Designing a nanobody against an SlmA-like C-terminal domain

The target is the C-terminal domain of a nucleoid occlusion factor, an SlmA-like protein from a gammaproteobacterium, and the chain shown may be only one domain of it. SlmA proteins help keep bacterial cell division from cutting across the chromosome.

Target sequence: MTRPRSTTRKFKQIFSKIEFQIKQNLQKYEQQTKKKLALPSASSANLLLAFVEGGIQQFVRSGFTEKPSQRISDQAAFLTRSLLK

The binder is a nanobody, a single antibody domain that makes contact mostly through three loops, CDR1, CDR2 and CDR3.

Starting binder sequence: QVQLQESGGGLVQAGGSLRLSCAASGSTDGIYYMGWYRQAPGKLRELVAAIVFTGITRYADSVKGRFTISRDNAKNTVYLQMNSLKAEDTAVYYCNALAFLRGRFYNYWGQGTQVTVSS

Predicted structure:
Amino acid sequence: MTRPRSTTRKFKQIFSKIEFQIKQNLQKYEQQTKKKLALPSASSANLLLAFVEGGIQQFVRSGFTEKPSQRISDQAAFLTRSLLK
Amino acid sequence: QVQLQESGGGLVQAGGSLRLSCAASGSTDGIYYMGWYRQAPGKLRELVAAIVFTGITRYADSVKGRFTISRDNAKNTVYLQMNSLKAEDTAVYYCNALAFLRGRFYNYWGQGTQVTVSS
């Protein structure tokens, strides 16, 4: 049967905070450099959020052993750089 | 940058209790995981207890029923309540935080606090 809704809403709220952080960083980049992103800002933020959520979910499913910072940091950096050109 | 400040370590008799605290400061909005690890002389660092931002916790089998991790989200602080302490719990305890900041995943450690359980 269904899980309690409070857990689902808390989980969704934290990813909204991560998405806000990403959007702020993308806005700051465009304002400071006068360059446009490789994708529109909403699409760019959604792409990075999906990658971040996936990395964190893989870590949780591993039982806290496959830390994203050790395993996928270069992938995150690559995606971010690709959006900033 | 995230800084972790640990407190609450010390010397305690077997059967006693201690409460460790780890306060996170700096760029804390991206923290999604905090936990306690320990390392005894001649042993590898091991997970003791951890909590993710959803409230899900995990414990090492050796501490289940004796240790409780909790988090004060408003203060970005995690606590480890350690009850029924044993000599085998003697170790340096390290706070760990994982964060996603400015497009990257980061892994932060505290300096460690000594817990010594005397028989």

Residues are numbered sequentially along each chain as shown, not by an antibody numbering scheme. Structures and binding outcomes alike came from a structure prediction model; they are reasonable guesses, not measurements.

The site on the target was mostly helical and mostly greasy. Its helices offered F11, I14, F15, I18, I22, V52, I56, F59, V60 and I72, with smaller residues such as S73, A76 and A77 at one side. A loop added G63, F64, K67 and P68. Charge was sparse, with K17 and K67 the lysines to remember. In the starting model, CDR1 and CDR2 lay over the phenylalanines, while F100 and F105 of CDR3 reached the target's I18, V52 and I72. Each variant below was compared with the running best, which at first was the starting design.

The first variant carried the mutation F53Y. Binder residue 53 sits in CDR2, where the phenylalanine lay against the target's F11, I14, F15 and I56. Comment attached to F53Y: it seemed to help binding, by the model's estimate, and the variant became the running best. The tyrosine kept F11, F15 and I56 but not I14, and the binder's Y32 lost its contact with F59. The contacts therefore don't explain the gain. Tyrosine keeps the aromatic ring and adds a polar hydroxyl, which may suit this spot.

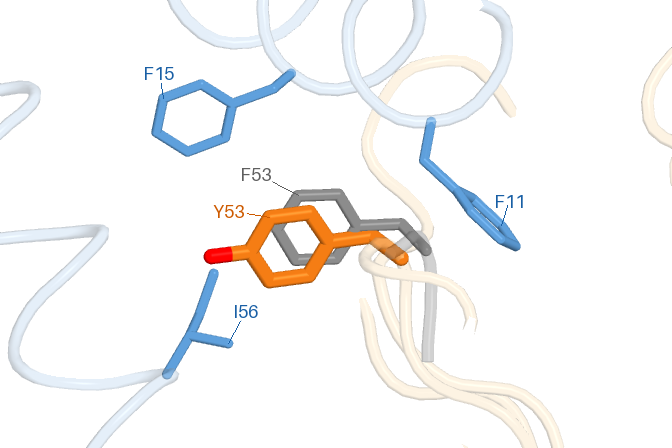
Close-up of F53Y, with the old side chain in gray, the new one in orange and the target's F11, F15 and I56 in blue; the old binder is laid onto the new pose. These views use one predicted model apiece and draw its polar contacts as dashes; the description keeps to bonds found in a majority of the models.

The next variant combined R58N in CDR2 with R102Y in CDR3. The binder's R58 had rested on the target's G63 and F64, while R102 only grazed Q21 and N25. It seemed that this variant would bind the target less strongly than the running best, which stayed in place. N58 still touched F64 and its side chain gained a hydrogen bond to the backbone of G63; Y102 made the same light contacts as before. Nothing in those contacts accounts for the predicted loss. Both mutations removed a positive charge, and the pair can't be separated.

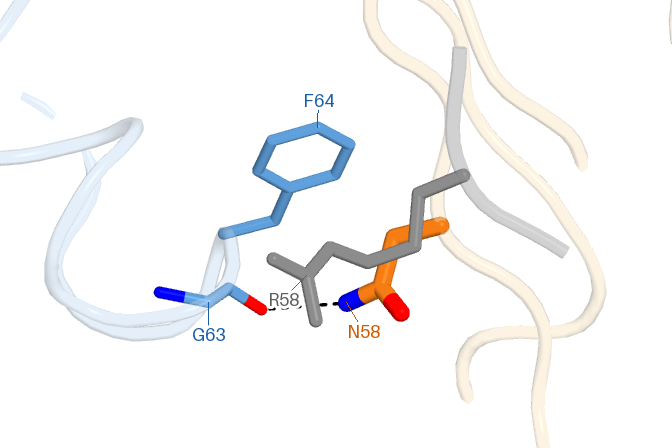
Close-up of R58N, with the target's G63 and F64.

Residue 53 came up again with Y53M. The binder's tyrosine was lying against the target's F11, F15 and I56. With Y53M tried, binding to the target dropped sharply, per the model, and the running best was kept. The model no longer settled on a trustworthy placement, so there are no new contacts to read. Methionine is greasy but has no ring and no hydroxyl, and the likely inference is that greasiness alone is not enough here.

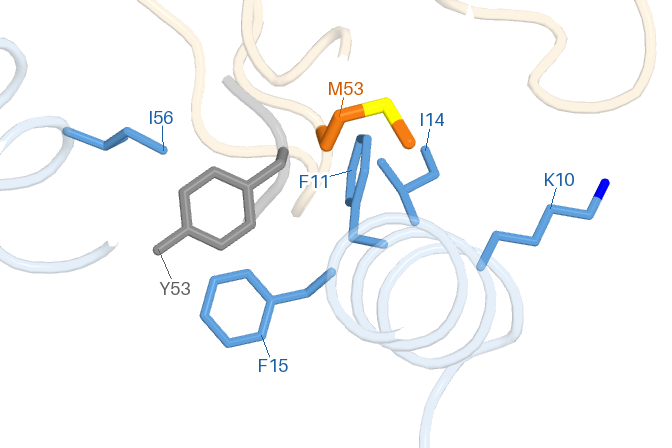
Close-up of Y53M, the variant laid onto the earlier design's pose, with the target's K10, F11, I14, F15 and I56.

F100L changed the middle of CDR3. The binder's F100 had been in contact with the target's I18, I22 and V52, all greasy residues on helices. The F100L variant's predicted binding underperformed the running best by a wide margin, and the mutation was not kept. L100 held on to V52 only, and the binder's D29 lost its contact with K17. Leucine is smaller than phenylalanine and has no ring, so it probably covered too little of this greasy surface.

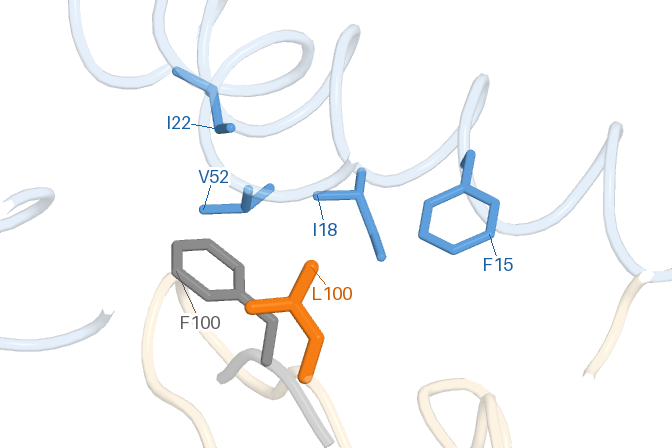
Close-up of F100L, with the target's F15, I18, I22 and V52.

V52A shortened a CDR2 side chain. The binder's V52 had rested against the target's V60 and F64. For V52A, the model expected binding to fall, and the running best stood. A52 still reached both residues, Y32 picked up F59, and the binder's I56 picked up V60, but the hydrogen bond from N96 to the target's K67 disappeared. Alanine offers less greasy surface than valine, which may be part of the cost.

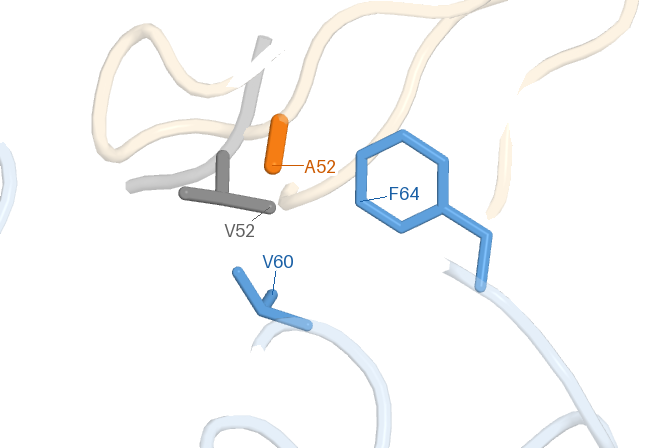
Close-up of V52A, with the target's V60 and F64.

Y53I put a branched aliphatic side chain at residue 53, in place of the tyrosine that touched the target's F11, F15 and I56. It was binding to the target that was assessed for Y53I, and the variant was predicted to bind far less strongly than the running best, which did not change. The interface was not modelled with any confidence. Isoleucine, like methionine, is greasy without being aromatic, so the result fits the idea that this position wants a ring.

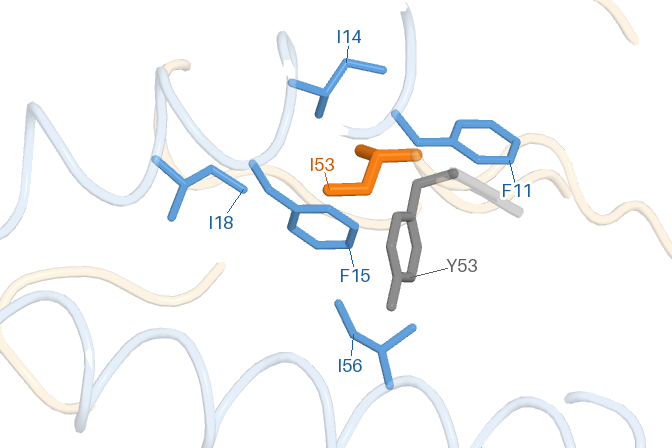
Close-up of Y53I, with the target's F11, I14, F15, I18 and I56.

The next variant joined Y32V in CDR1 to L98W in CDR3. In the running best, the binder's Y32 touched the target's I56, and L98 touched F59 and the chain of K67. Comment attached to Y32V with L98W: the pair seemed to hurt binding badly, as modelled, and was dropped. The model gave no reliable placement for either new side chain. Valine gives up a ring and tryptophan adds considerable bulk, so either could be at fault; this variant can't say which.

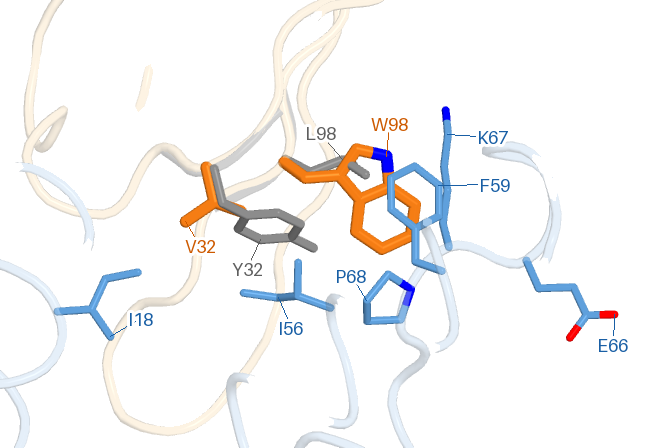
Close-up of L98W and Y32V, the variant laid onto the earlier design's pose, with the target's I18, I56, F59, E66, K67 and P68.

I31S in CDR1 and G55W in CDR2 were made together. Both old residues sat at the margin: the binder's I31 came only lightly against the target's I14, and G55 only lightly against F11. It seemed that this variant would bind the target much less strongly than the running best, so neither mutation was carried forward. No dependable pose came out. Replacing glycine, which has no side chain, with the bulkiest residue may have caused a clash, but the serine was never tested alone.

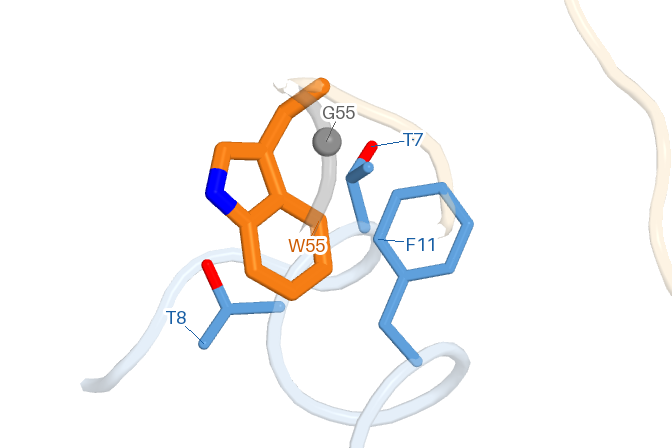
Close-up of G55W, the variant laid onto the earlier design's pose, with the target's T7, T8 and F11.

Two CDR2 mutations came next, V52I and I56L. The binder's V52 touched the target's V60 and F64, whereas the binder's own I56 had no steady contact. With both tried, binding to the target rose, per the model, and the variant became the running best. I52 and L56 both rested on F64, and the binder's R104 formed a salt bridge with D74. Isoleucine has more greasy surface than valine, which fits the loss seen with alanine, but the gain belongs to the pair.

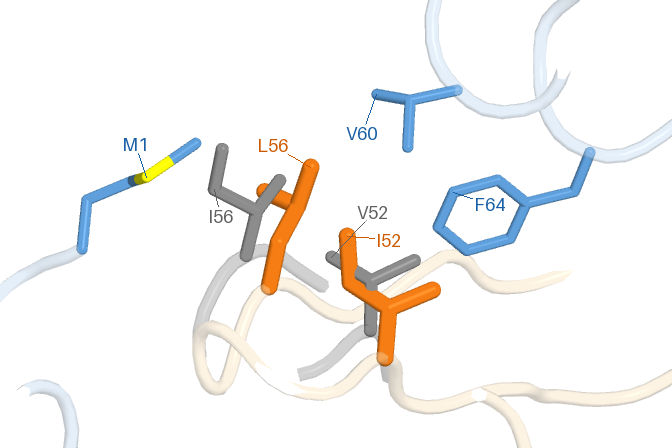
Close-up of V52I and I56L, with the target's M1, V60 and F64.

G55S in CDR2 was paired with N107L near the end of CDR3. The binder's G55 lightly touched the target's T7 and F11, and N107 came just within reach of K67. The variant's predicted binding underperformed the running best by a large margin, and the running best was retained. Again the model found no pose worth trusting. Serine adds a small side chain where there was none, and leucine swaps a polar group for a greasy one near a lysine. The contacts don't tell us which mattered.

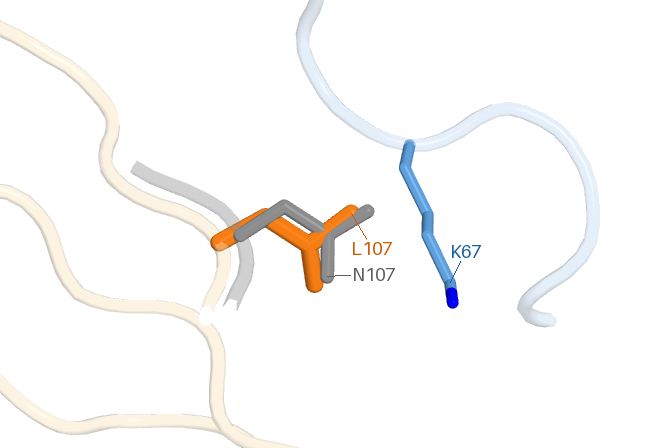
Close-up of N107L, the variant laid onto the earlier design's pose, with the target's K67.

I31T in CDR1 was combined with Y53E in CDR2. The binder's I31 made slight contact with the target's I14, and Y53 lay on I14, F15 and I56. For this pair, the model expected binding to fall steeply, and the running best was unchanged. The binder was placed differently on the target, and neither T31 nor E53 kept a steady contact. A negative charge is a poor match for a greasy patch, so E53 is a reasonable suspect, though not an isolated one.

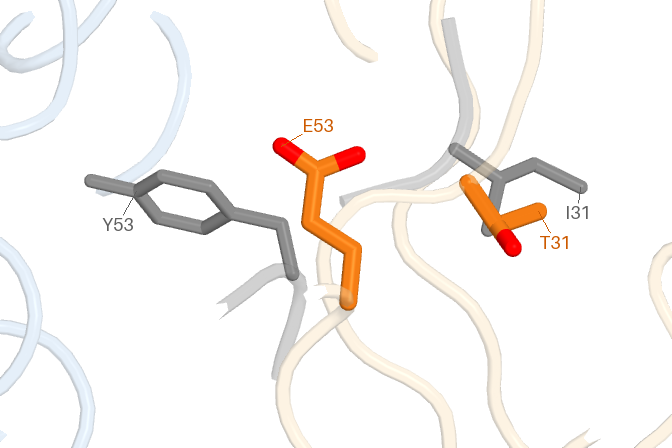
Close-up of Y53E and I31T, the old binder laid onto the new pose, with no target residue close enough to be drawn.

G103D gave CDR3 a side chain where it had none. The binder's G103 had only brushed the target's N25, S73, A76 and A77. It was binding to the target that was assessed for G103D, and the variant was predicted to bind more strongly than the running best, so it took over that place. D103 formed a hydrogen bond to the target's Y29, a backbone-to-backbone one with A77, and a contact with T80. Next door, the backbone of R102 bonded to Q21 and R102 lay against N25. CDR2 gave up two contacts, I51 with F11 and L56 with F64. The likely reason for the gain is that a polar side chain found polar partners.

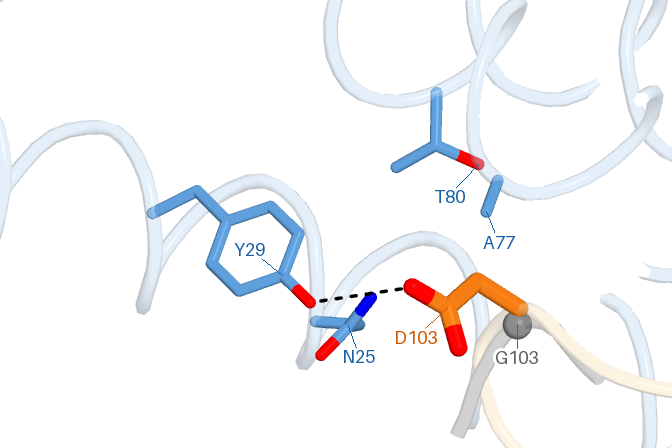
Close-up of G103D, with the target's N25, Y29, A77 and T80.

Y33R in CDR1 and R58Q in CDR2 were made together. The binder's Y33 lay against the target's F59 and F64, and R58 against G63 and F64. Comment attached to Y33R with R58Q: the pair seemed to hurt binding severely, in the model's view, and was set aside. The prediction offered no firm interface. Y33R trades a ring for a charge beside two phenylalanines, a plausible cause, but R58Q also removed a charge, and the two were not separated.

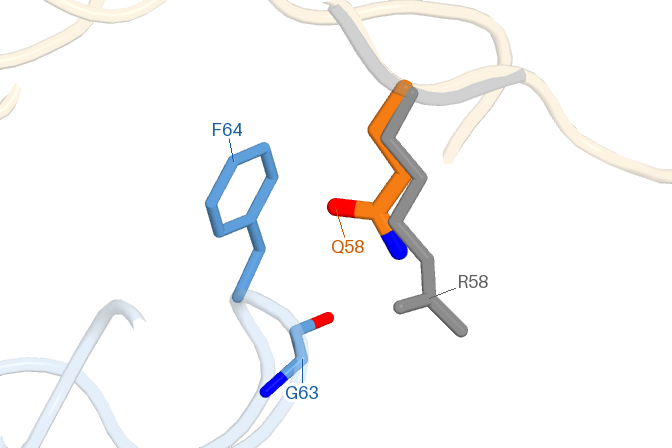
Close-up of R58Q, the variant laid onto the earlier design's pose, with the target's G63 and F64.

N96T stood alone in CDR3. The binder's N96 had made a hydrogen bond to the target's K67, one of the few polar links in the interface. It seemed that the N96T variant would bind the target far less strongly than the running best, which held its place. No reliable pose was found, so the fate of that bond can't be read directly. Threonine is shorter and lacks the amide group, and may not replace the bond.

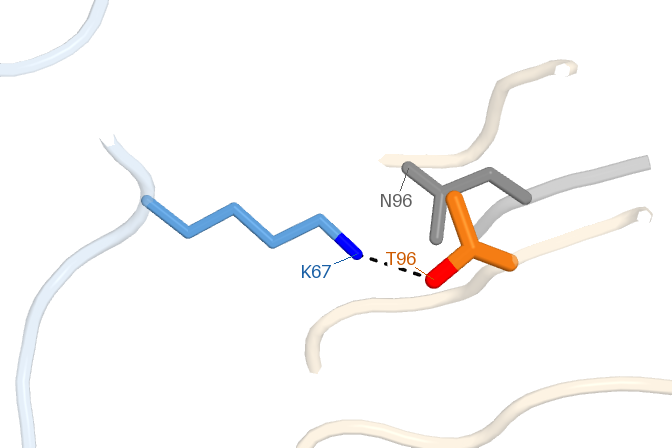
Close-up of N96T, with the target's K67.

A50W placed the largest side chain at the base of CDR2. The binder's A50 had sat snugly against the target's F64. With A50W tried, binding to the target dropped heavily, per the model, and the mutation was not carried forward. The new side chain had no trustworthy placement. Tryptophan is aromatic and greasy, so chemistry alone would not rule it out beside a phenylalanine; the likelier problem is size.

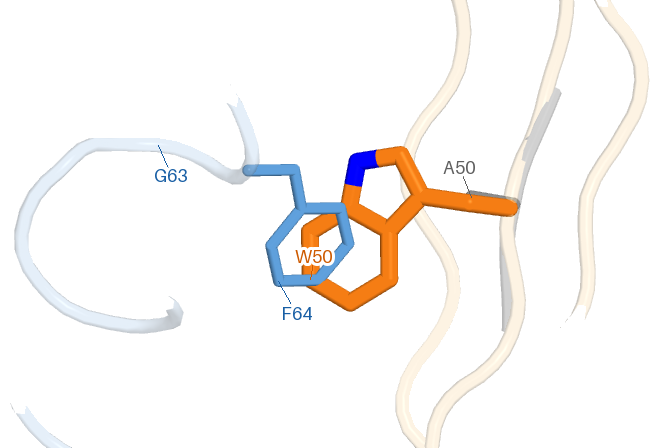
Close-up of A50W, the variant laid onto the earlier design's pose, with the target's G63 and F64.

R58K exchanged one positively charged side chain for another. The binder's R58 touched the target's G63 and F64. The R58K variant's predicted binding roughly paralleled the running best, and the running best was left as it was. K58 stayed on F64 and its side chain made a hydrogen bond to the backbone of G63, while the binder's F100 lost its contact with I18. Lysine is also long and positively charged, which probably explains why little changed.

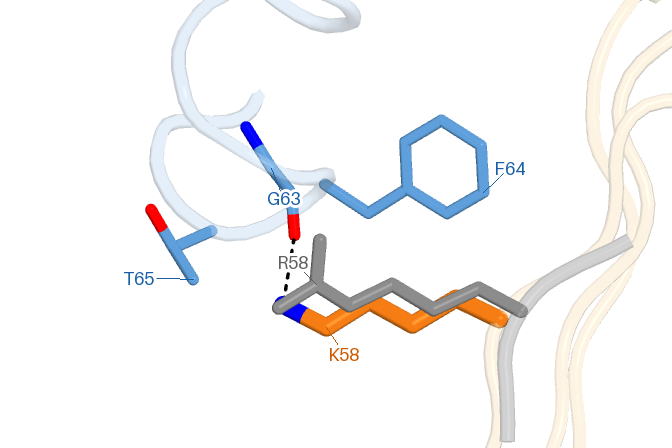
Close-up of R58K, with the target's G63, F64 and T65.

I31L in CDR1 came with I52V in CDR2. The binder's I31 lightly touched the target's I14, and I52 rested on V60 and F64. For this pair, the model expected binding to fall far, and the running best remained. The binder's V52 kept F64 but not V60, and L31 had no steady contact. Y32 gained the target's I18 and V52, and L98 exchanged K67 for P68. D29 lost both its contact and its salt bridge with K17, and that lost charge pairing may account for some of the drop. The two mutations can't be told apart.

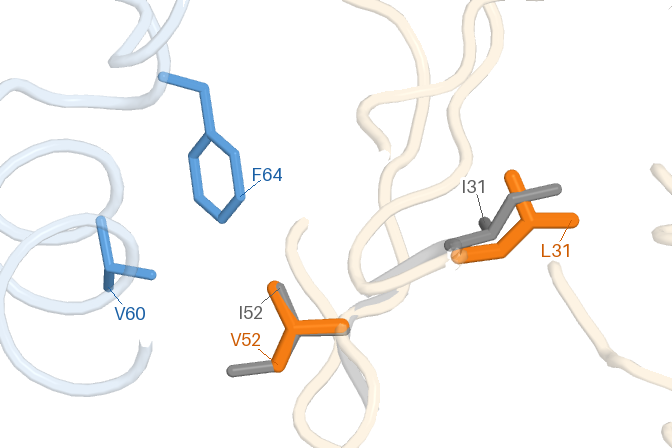
Close-up of I52V and I31L, the old binder laid onto the new pose, with the target's V60 and F64.

D29F in CDR1 was joined to Y53K in CDR2. The binder's D29 made a salt bridge with the target's K17, and Y53 lay on F11, I14, F15 and I56. It was binding to the target that was assessed for this pair, and the variant was predicted to bind much less strongly than the running best, which was kept. The model could not place the interface with confidence. One mutation removed a negative charge facing a lysine, and the other put a positive charge on a greasy patch. Either could do harm, and the shares are unknown.

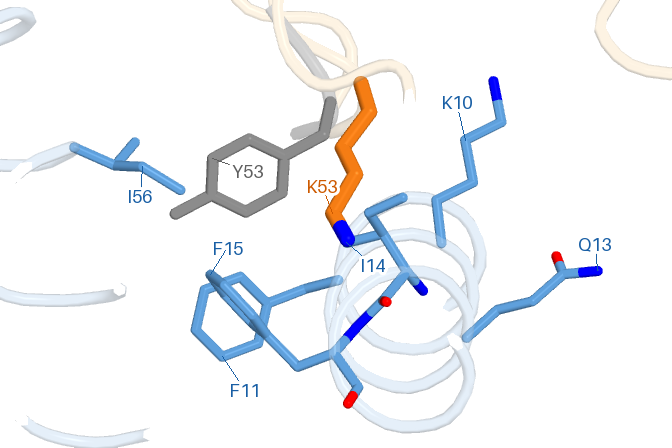
Close-up of Y53K, the variant laid onto the earlier design's pose, with the target's K10, F11, Q13, I14, F15 and I56.

R104Y changed the residue beside D103. The binder's R104 made only light contact with the target's S73 and A77. Comment attached to R104Y: it seemed to hurt binding, as predicted, and the running best did not change. Y104 settled on S73 and L56 regained F64, but D103 lost its backbone bond with A77 and its contact with T80. The likely inference is that the bulky ring disturbed its neighbour.

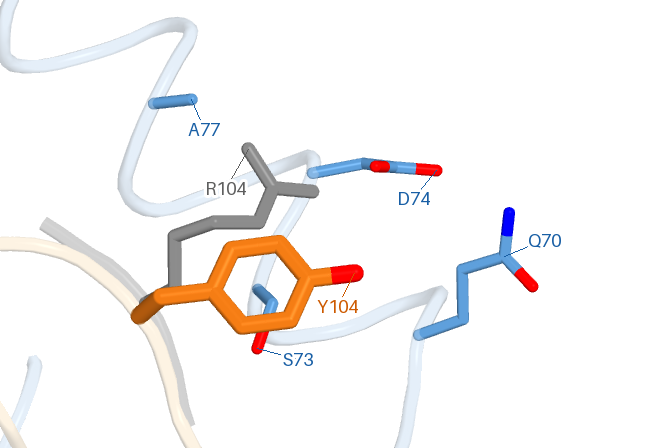
Close-up of R104Y, with the target's Q70, S73, D74 and A77.

The overall best was therefore the G103D variant, which carries F53Y, V52I, I56L and G103D together. It was predicted to bind far more strongly than the starting design, and its interface was modelled with confidence. Whether it binds in reality is unknown.

Final binder sequence: QVQLQESGGGLVQAGGSLRLSCAASGSTDGIYYMGWYRQAPGKLRELVAAIIYTGLTRYADSVKGRFTISRDNAKNTVYLQMNSLKAEDTAVYYCNALAFLRDRFYNYWGQGTQVTVSS

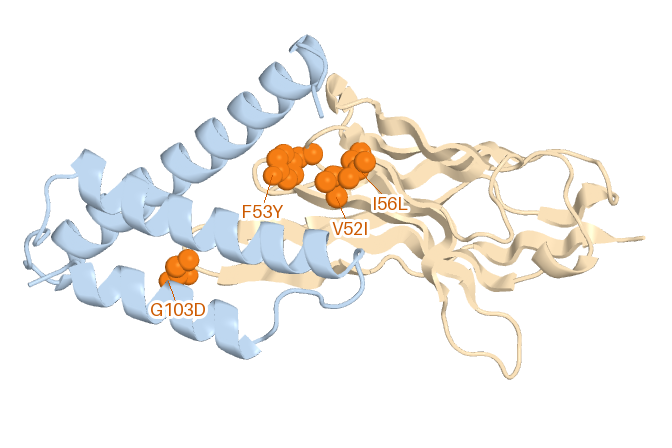
The whole final complex, with the target in pale blue, the binder in pale orange and the side chains that differ from the start as orange spheres.

What, then, does this target want from a binder? The predictions favor aromatic side chains over its greasy helices. At binder position 53, against the target's F11, I14, F15 and I56, tyrosine did better than phenylalanine, and both aliphatic replacements fared far worse. The charged ones failed too, though only in pairs. At position 100, against I18, I22 and V52, phenylalanine was clearly preferred to leucine. Y32 and Y33 look worth keeping beside I56, F59 and F64, but they were changed only alongside other residues.

Around the target's F64, fit seems to matter as much as greasiness. Position 50 favors a small alanine over tryptophan. Position 52 favors a branched aliphatic side chain: alanine was worse than valine, and isoleucine was better as part of a pair. Position 58 seems to favor a long, positive side chain, with lysine about equal to arginine; asparagine and glutamine appeared only in losing pairs.

The polar positions are few but seem to count. Asparagine at 96, bonded to K67, was strongly preferred to threonine. Aspartate at 103 improved on glycine, reaching Y29, A77 and T80, and its neighbour at 104 is better left as arginine than made tyrosine. Aspartate at 29 pairs with K17 and is probably worth keeping, though its removal was never tested alone.

The predictions advise against charge over the greasy patch, bulk at position 50, and trimming the greasy side chains at 52 and 100. They also suggest caution at positions that hardly touch the target, such as 31, 55 and 107. Every variant that changed them was predicted to bind far worse, but always with two mutations at once, so the blame there remains open.